Biochemist: The target is single-strand binding protein/primosomal replication protein n from Beijerinckiaceae: MSAVVLVSGTLFRAPERKTSKAGRSYVSTTLREREGTEARFWQVTAFSDHVIEEFLRLSEGDAIAVQGQFRAELYDSTNGPRISLSVVADHVLVLNQPKKKREPKPPDRKNSQPVRYGDPRPFDDDVSF

The starting binder is a nanobody, numbered sequentially: QVQLAESGGGLVQPGGSLRLSCSASGGLFRNLEFGWYRQAPGKQRELVASIPPLTDDLTNYADSVKGRFTISRDNVEKRVYLEMNNLKPEDTAVYYCNAEFDDVDYWGQGTQVTVSS

The two are predicted to dock like this:
Amino acid sequence: MSAVVLVSGTLFRAPERKTSKAGRSYVSTTLREREGTEARFWQVTAFSDHVIEEFLRLSEGDAIAVQGQFRAELYDSTNGPRISLSVVADHVLVLNQPKKKREPKPPDRKNSQPVRYGDPRPFDDDVSF
Amino acid sequence: QVQLAESGGGLVQPGGSLRLSCSASGGLFRNLEFGWYRQAPGKQRELVASIPPLTDDLTNYADSVKGRFTISRDNVEKRVYLEMNNLKPEDTAVYYCNAEFDDVDYWGQGTQVTVSS
């Protein structure tokens, strides 16, 4: 049994889908945890399909909490030994996000580019909280 | 930057066992994806076993070795192992340790495994 951690912060980059040597999908991202004047960076990986799908809906800057198995590694850096922090996430929780501003519906023809006839994709206005 | 070195190859009779070891230095060991590949004379190199980053239990194996070979890693000693049991003549090959990070592959020099009566 390994240590379990819950860490909250903001995504330092958009989650990225990766493919293992065996063809397994997983997701990789970096979570910035800020405490006072300091920031710590966590490498976050997820292998279960449900968690992967949750991560792939997120963007840089989104506030989240991740729960999963804690990993740490001591390594030598040019400024002395440092610790790499990682989580293999089993759960992700999206924290309070500002509701995205709704963009005005673009005019179909003013963009110099014909929209696909009969199928403009409107901005979806999901249930906000 | 990542350097890999294999050991543990040798000559063994059919039905025997060997354990290959791969030491890794440089980079962040836990964040590497590891694989064992093998190449027999006149054949293309093939993936034998792999283990994704940060996990110890999402291992994968080629069908030809499933149930006989086990990949594992020791995160403290920064070594990757391939335990090979019930060896067969068709397992004769040079075995290579591979590590991958961010689409860059690193390779060891290989270790010979020969299964012969």

How does it sit?

Structural biologist: Every structure and outcome here is computed, not measured. CDR1 lies against target R71, E73 and Y75, while CDR2 covers target Y26, T45 and F47. Binder E33, N98 and D105 gather around target K21.

Biochemist: Binder E33 touches target S20 and K21, hydrogen-bonding to the latter's backbone. Would E33→M hurt its grip?

Structural biologist: Yes, predicted binding weakens sharply, and no reliable pose emerges. Methionine cannot reproduce that polar contact, which probably matters.

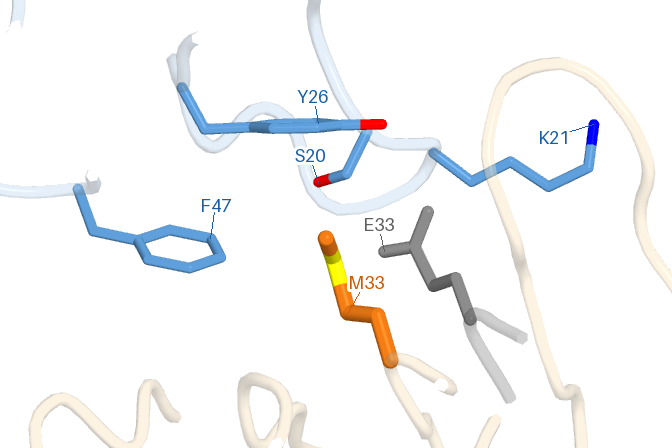
E33→M near target S20, K21 and Y26, with the old side chain gray, the new orange and target residues blue. Only one of the repeated predictions is pictured each time, with dashes for its possible hydrogen bonds; only those that persist from model to model count as bonds in the text.

Biochemist: Is binding worse or better with E33→D, G35→W, L54→F and L58→S? Binder G35 grazes target K21, L54 meets target T45, R71 and S86, and L58 meets target R24 and F47.

Structural biologist: Much worse, the prediction says, with no convincing placement. Tryptophan might crowd target K21, but no mutation is isolated.

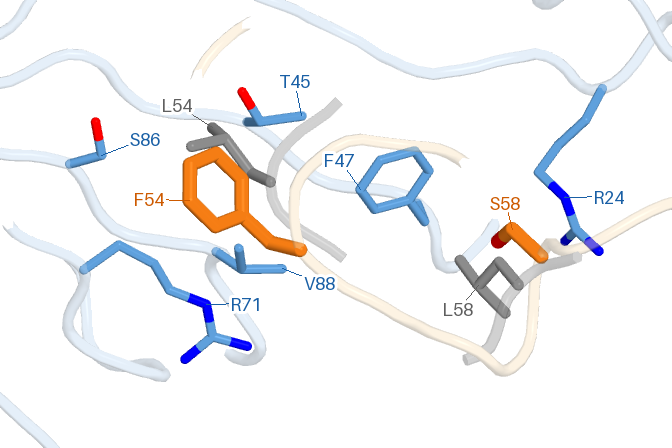
L54→F and L58→S overlaid on the earlier pose, near target R24, T45, F47 and R71.

Biochemist: Does E33→V alone, beside target K21, tend to improve or spoil binding?

Structural biologist: It is predicted to spoil it badly, leaving the pose uncertain. Like methionine, valine presumably lacks the polarity needed here.

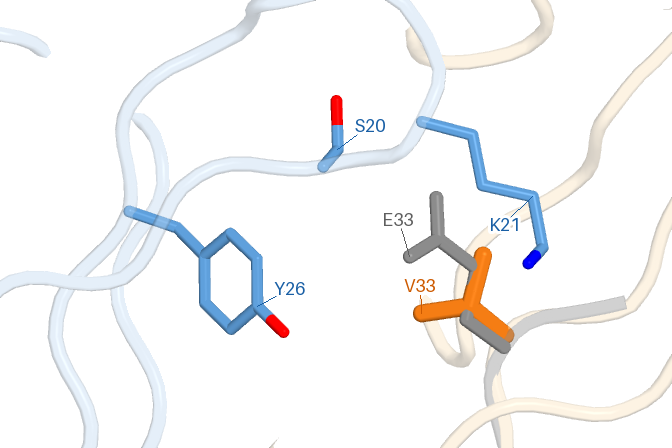
E33→V overlaid on the earlier pose, near target S20, K21 and Y26.

Biochemist: Worse or better with L28→I, N31→P, F34→Y and D102→S? Binder L28 rests on target Y75 and S84, D102 pairs with target K18, and the others make glancing contact.

Structural biologist: Far worse, as modelled. The binder shifts, its I28 meets target Y75 and F129, and the salt bridge disappears. That loss, or proline reshaping CDR1, could be responsible.

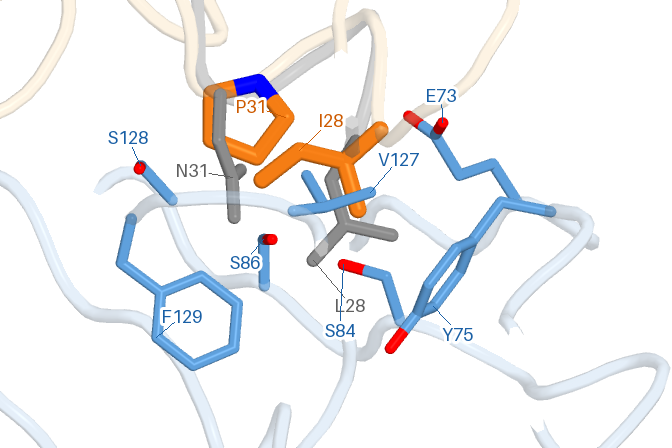
L28→I and N31→P near target E73, Y75, S84 and F129.

Biochemist: Would F29→L, E33→T, L54→I and N98→G weaken the hold? Besides the E33 and L54 contacts, binder F29's backbone bonds to target E73, and N98 to target K21.

Structural biologist: Yes, a large loss is predicted, without a dependable pose. Changing two partners of target K21 is a plausible cause.

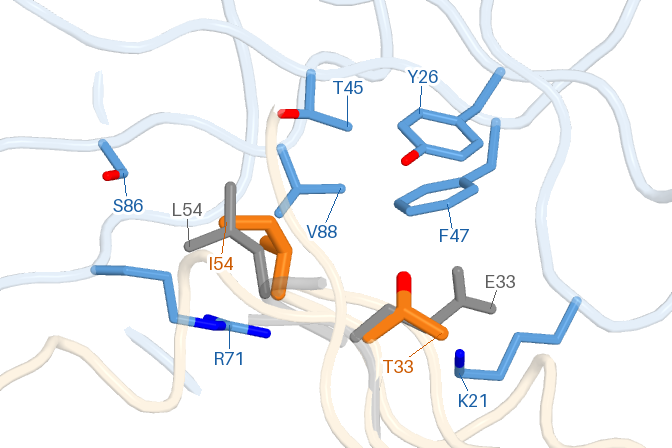
L54→I and E33→T overlaid on the earlier pose, near target K21, T45 and R71.

Biochemist: Binder R30 lies against target R71 and E73 and bonds to target A72's backbone. Does binding get worse or better with R30→L?

Structural biologist: Better, by prediction, and this becomes the working design. Leucine loses the A72 bond but keeps the packing and the backbone bond to target E73. Removing a positive charge beside target R71 likely relieves repulsion.

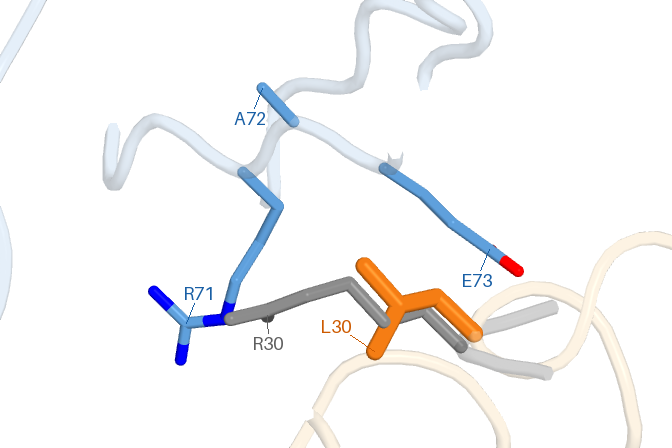
R30→L near target R71, A72 and E73.

Biochemist: Binder P52 rests on target F47. Does P52→S improve or spoil binding?

Structural biologist: It is expected to spoil it severely, with no clear placement. Serine may leave CDR2 too flexible.

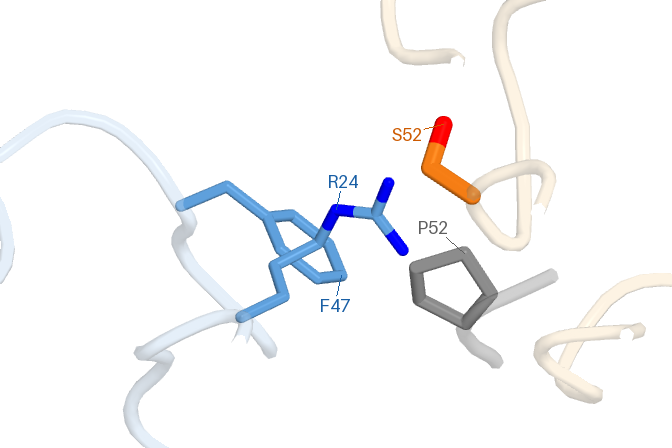
P52→S near target R24 and F47.

Biochemist: Worse or better with F29→Y, G35→T, S50→D and L58→F? Currently, the first contacts target E73, the middle two target K21, and the last target R24 and F47.

Structural biologist: Neither; predicted binding is about unchanged, so the working design stays. Binder F58 adds a backbone bond to target R24, while binder N98 loses its bond to target K21. Gains and losses may cancel.

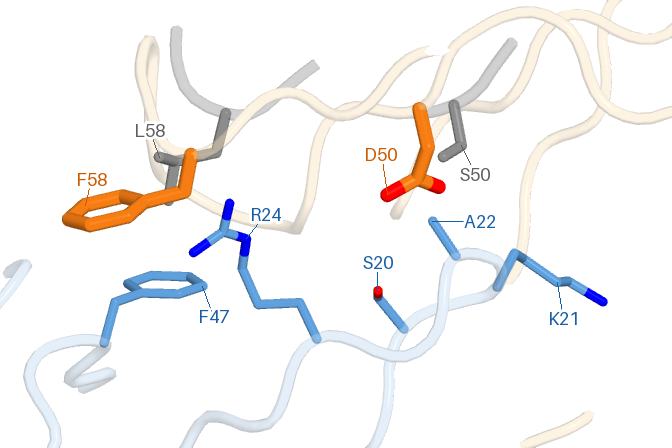
L58→F and S50→D near target K21, A22, R24 and F47.

Biochemist: Would P52→A, against target F47, hurt the grip?

Structural biologist: Yes, predicted binding falls steeply. Alanine still touches target F47, but binder L54 and L58 lose packing against target R71 and R24, respectively. Both replacements suggest proline holds the loop in shape.

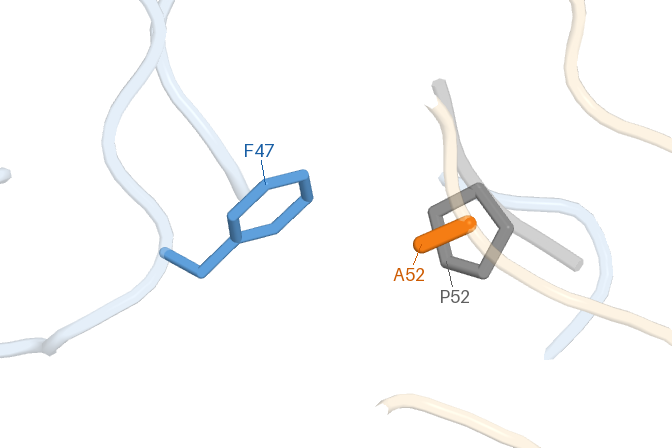
P52→A beside target F47.

Biochemist: Binder L54 now touches target T45, R71, S86 and V88. Can you tell me whether L54→Y makes binding worse or better?

Structural biologist: Better, as computed, so it joins the working design. Tyrosine keeps only target T45 and S86, but binder N31 reaches target Y117 and binder E100 pairs with target K21. The benefit may be indirect.

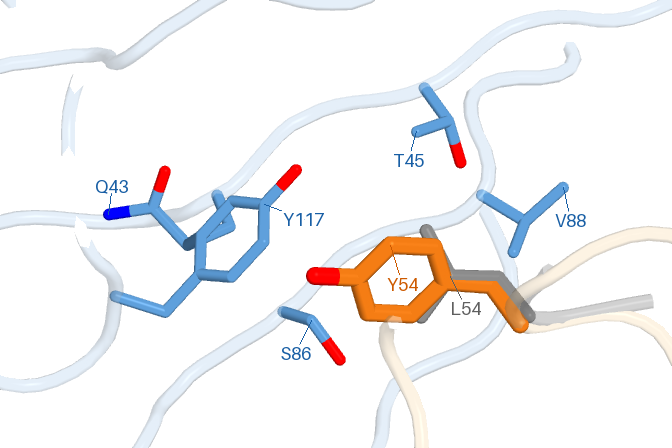
L54→Y near target T45, S86, V88 and Y117.

Biochemist: Do G26→I, G27→N, G35→H and F101→L improve or spoil binding? The glycines contribute little contact, while binder F101 leans on target R116 and Y117.

Structural biologist: They spoil predicted binding considerably. Binder N27 gains contacts with target Y75 and D76, but the pose moves. Perhaps the glycines provide necessary room or flexibility.

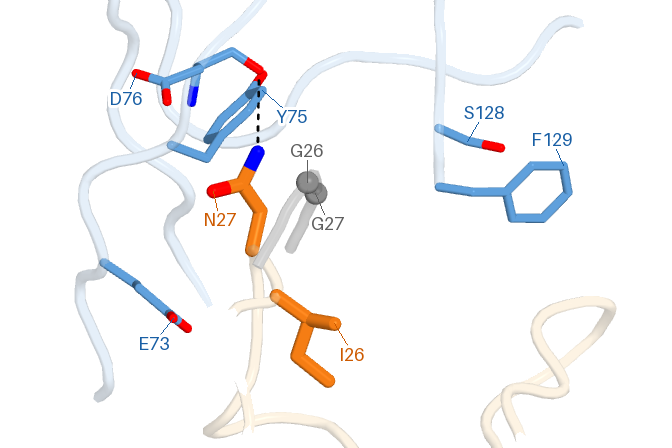
G27→N and G26→I near target E73, Y75 and D76.

Biochemist: And F101→L alone, at target R116 and Y117: worse or better?

Structural biologist: Neither, by prediction, and it is not kept. Leucine makes no lasting contact, so that packing seems dispensable, pointing to the glycine mutations in the previous variant.

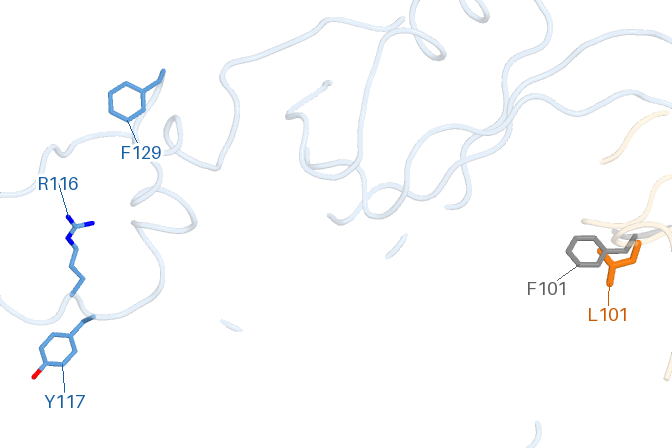
F101→L near target R116, Y117 and F129.

Biochemist: Binder P53 sits against target Y26. Would P53→A loosen the hold?

Structural biologist: Yes, greatly, in the model. The binder shifts, alanine merely brushes target F47, and binder Y37 loses a hydrogen bond to target K21. Proline probably supplies both packing and rigidity.

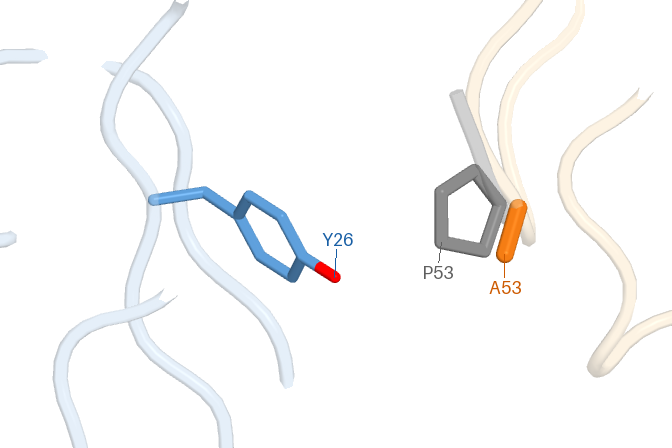
P53→A beside target Y26.

Biochemist: Does binding get worse or better with G26→P, L32→N, P53→I and Y54→F? The first two positions lack stable contacts; the others cover target Y26, T45 and S86.

Structural biologist: Much worse is the prediction, with no trustworthy pose. Losing binder P53 again is a likely contributor, though the other mutations could matter.

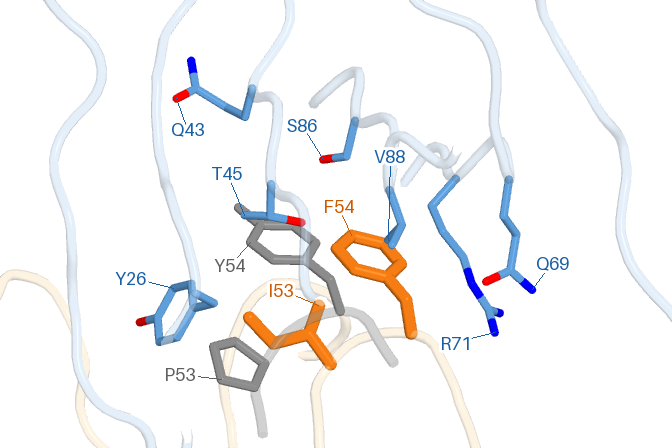
Y54→F and P53→I near target Y26, T45 and S86.

Biochemist: Do L32→Y, F34→Y, F101→L and D103→G improve or spoil binding? Binder L32 and D103 lack regular partners, F34 grazes target K21, and F101 meets target R116 and Y117.

Structural biologist: They improve predicted binding, and all are kept. The new residues hardly touch the target, though binder L28 gains target V127. The contacts don't explain the improvement, and F101→L alone looks neutral.

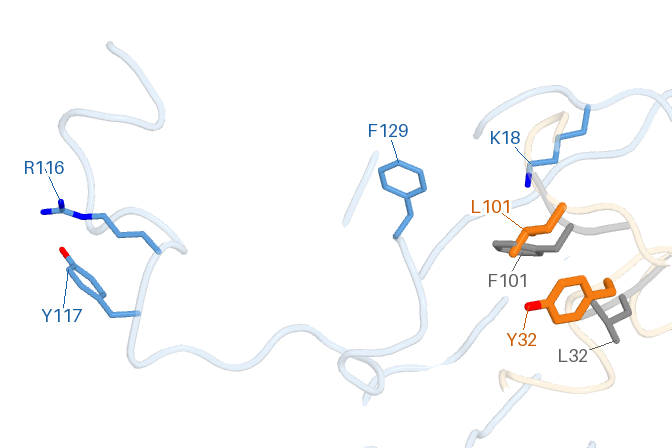
F101→L and L32→Y near target K18, R116 and Y117.

Biochemist: Which design is best overall?

Structural biologist: That variant, predicted to bind far better than the start, with a confidently modelled interface: QVQLAESGGGLVQPGGSLRLSCSASGGLFLNYEYGWYRQAPGKQRELVASIPPYTDDLTNYADSVKGRFTISRDNVEKRVYLEMNNLKPEDTAVYYCNAELDGVDYWGQGTQVTVSS

It carries R30→L, L32→Y, F34→Y, L54→Y, F101→L and D103→G.

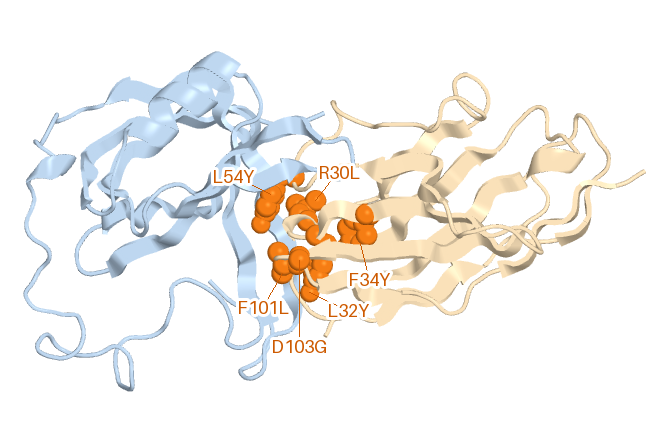
The final complex, with the target pale blue, the binder pale orange and changed side chains as orange spheres.

Biochemist: What does this target want from a binder?

Structural biologist: The predictions favor polar and acidic partners around target K21: binder E33 especially, alongside Y37, N98 and D105. They favor prolines at binder 52 and 53 against the rings of target F47 and Y26, tyrosine at 54 over target T45 and S86, and uncharged leucine at 30 beside target R71, with CDR1's backbone bonded to target E73. They argue against a hydrophobic residue at binder 33, a positive charge at 30, replacing either proline and, less certainly, bulky replacements for the CDR1 glycines.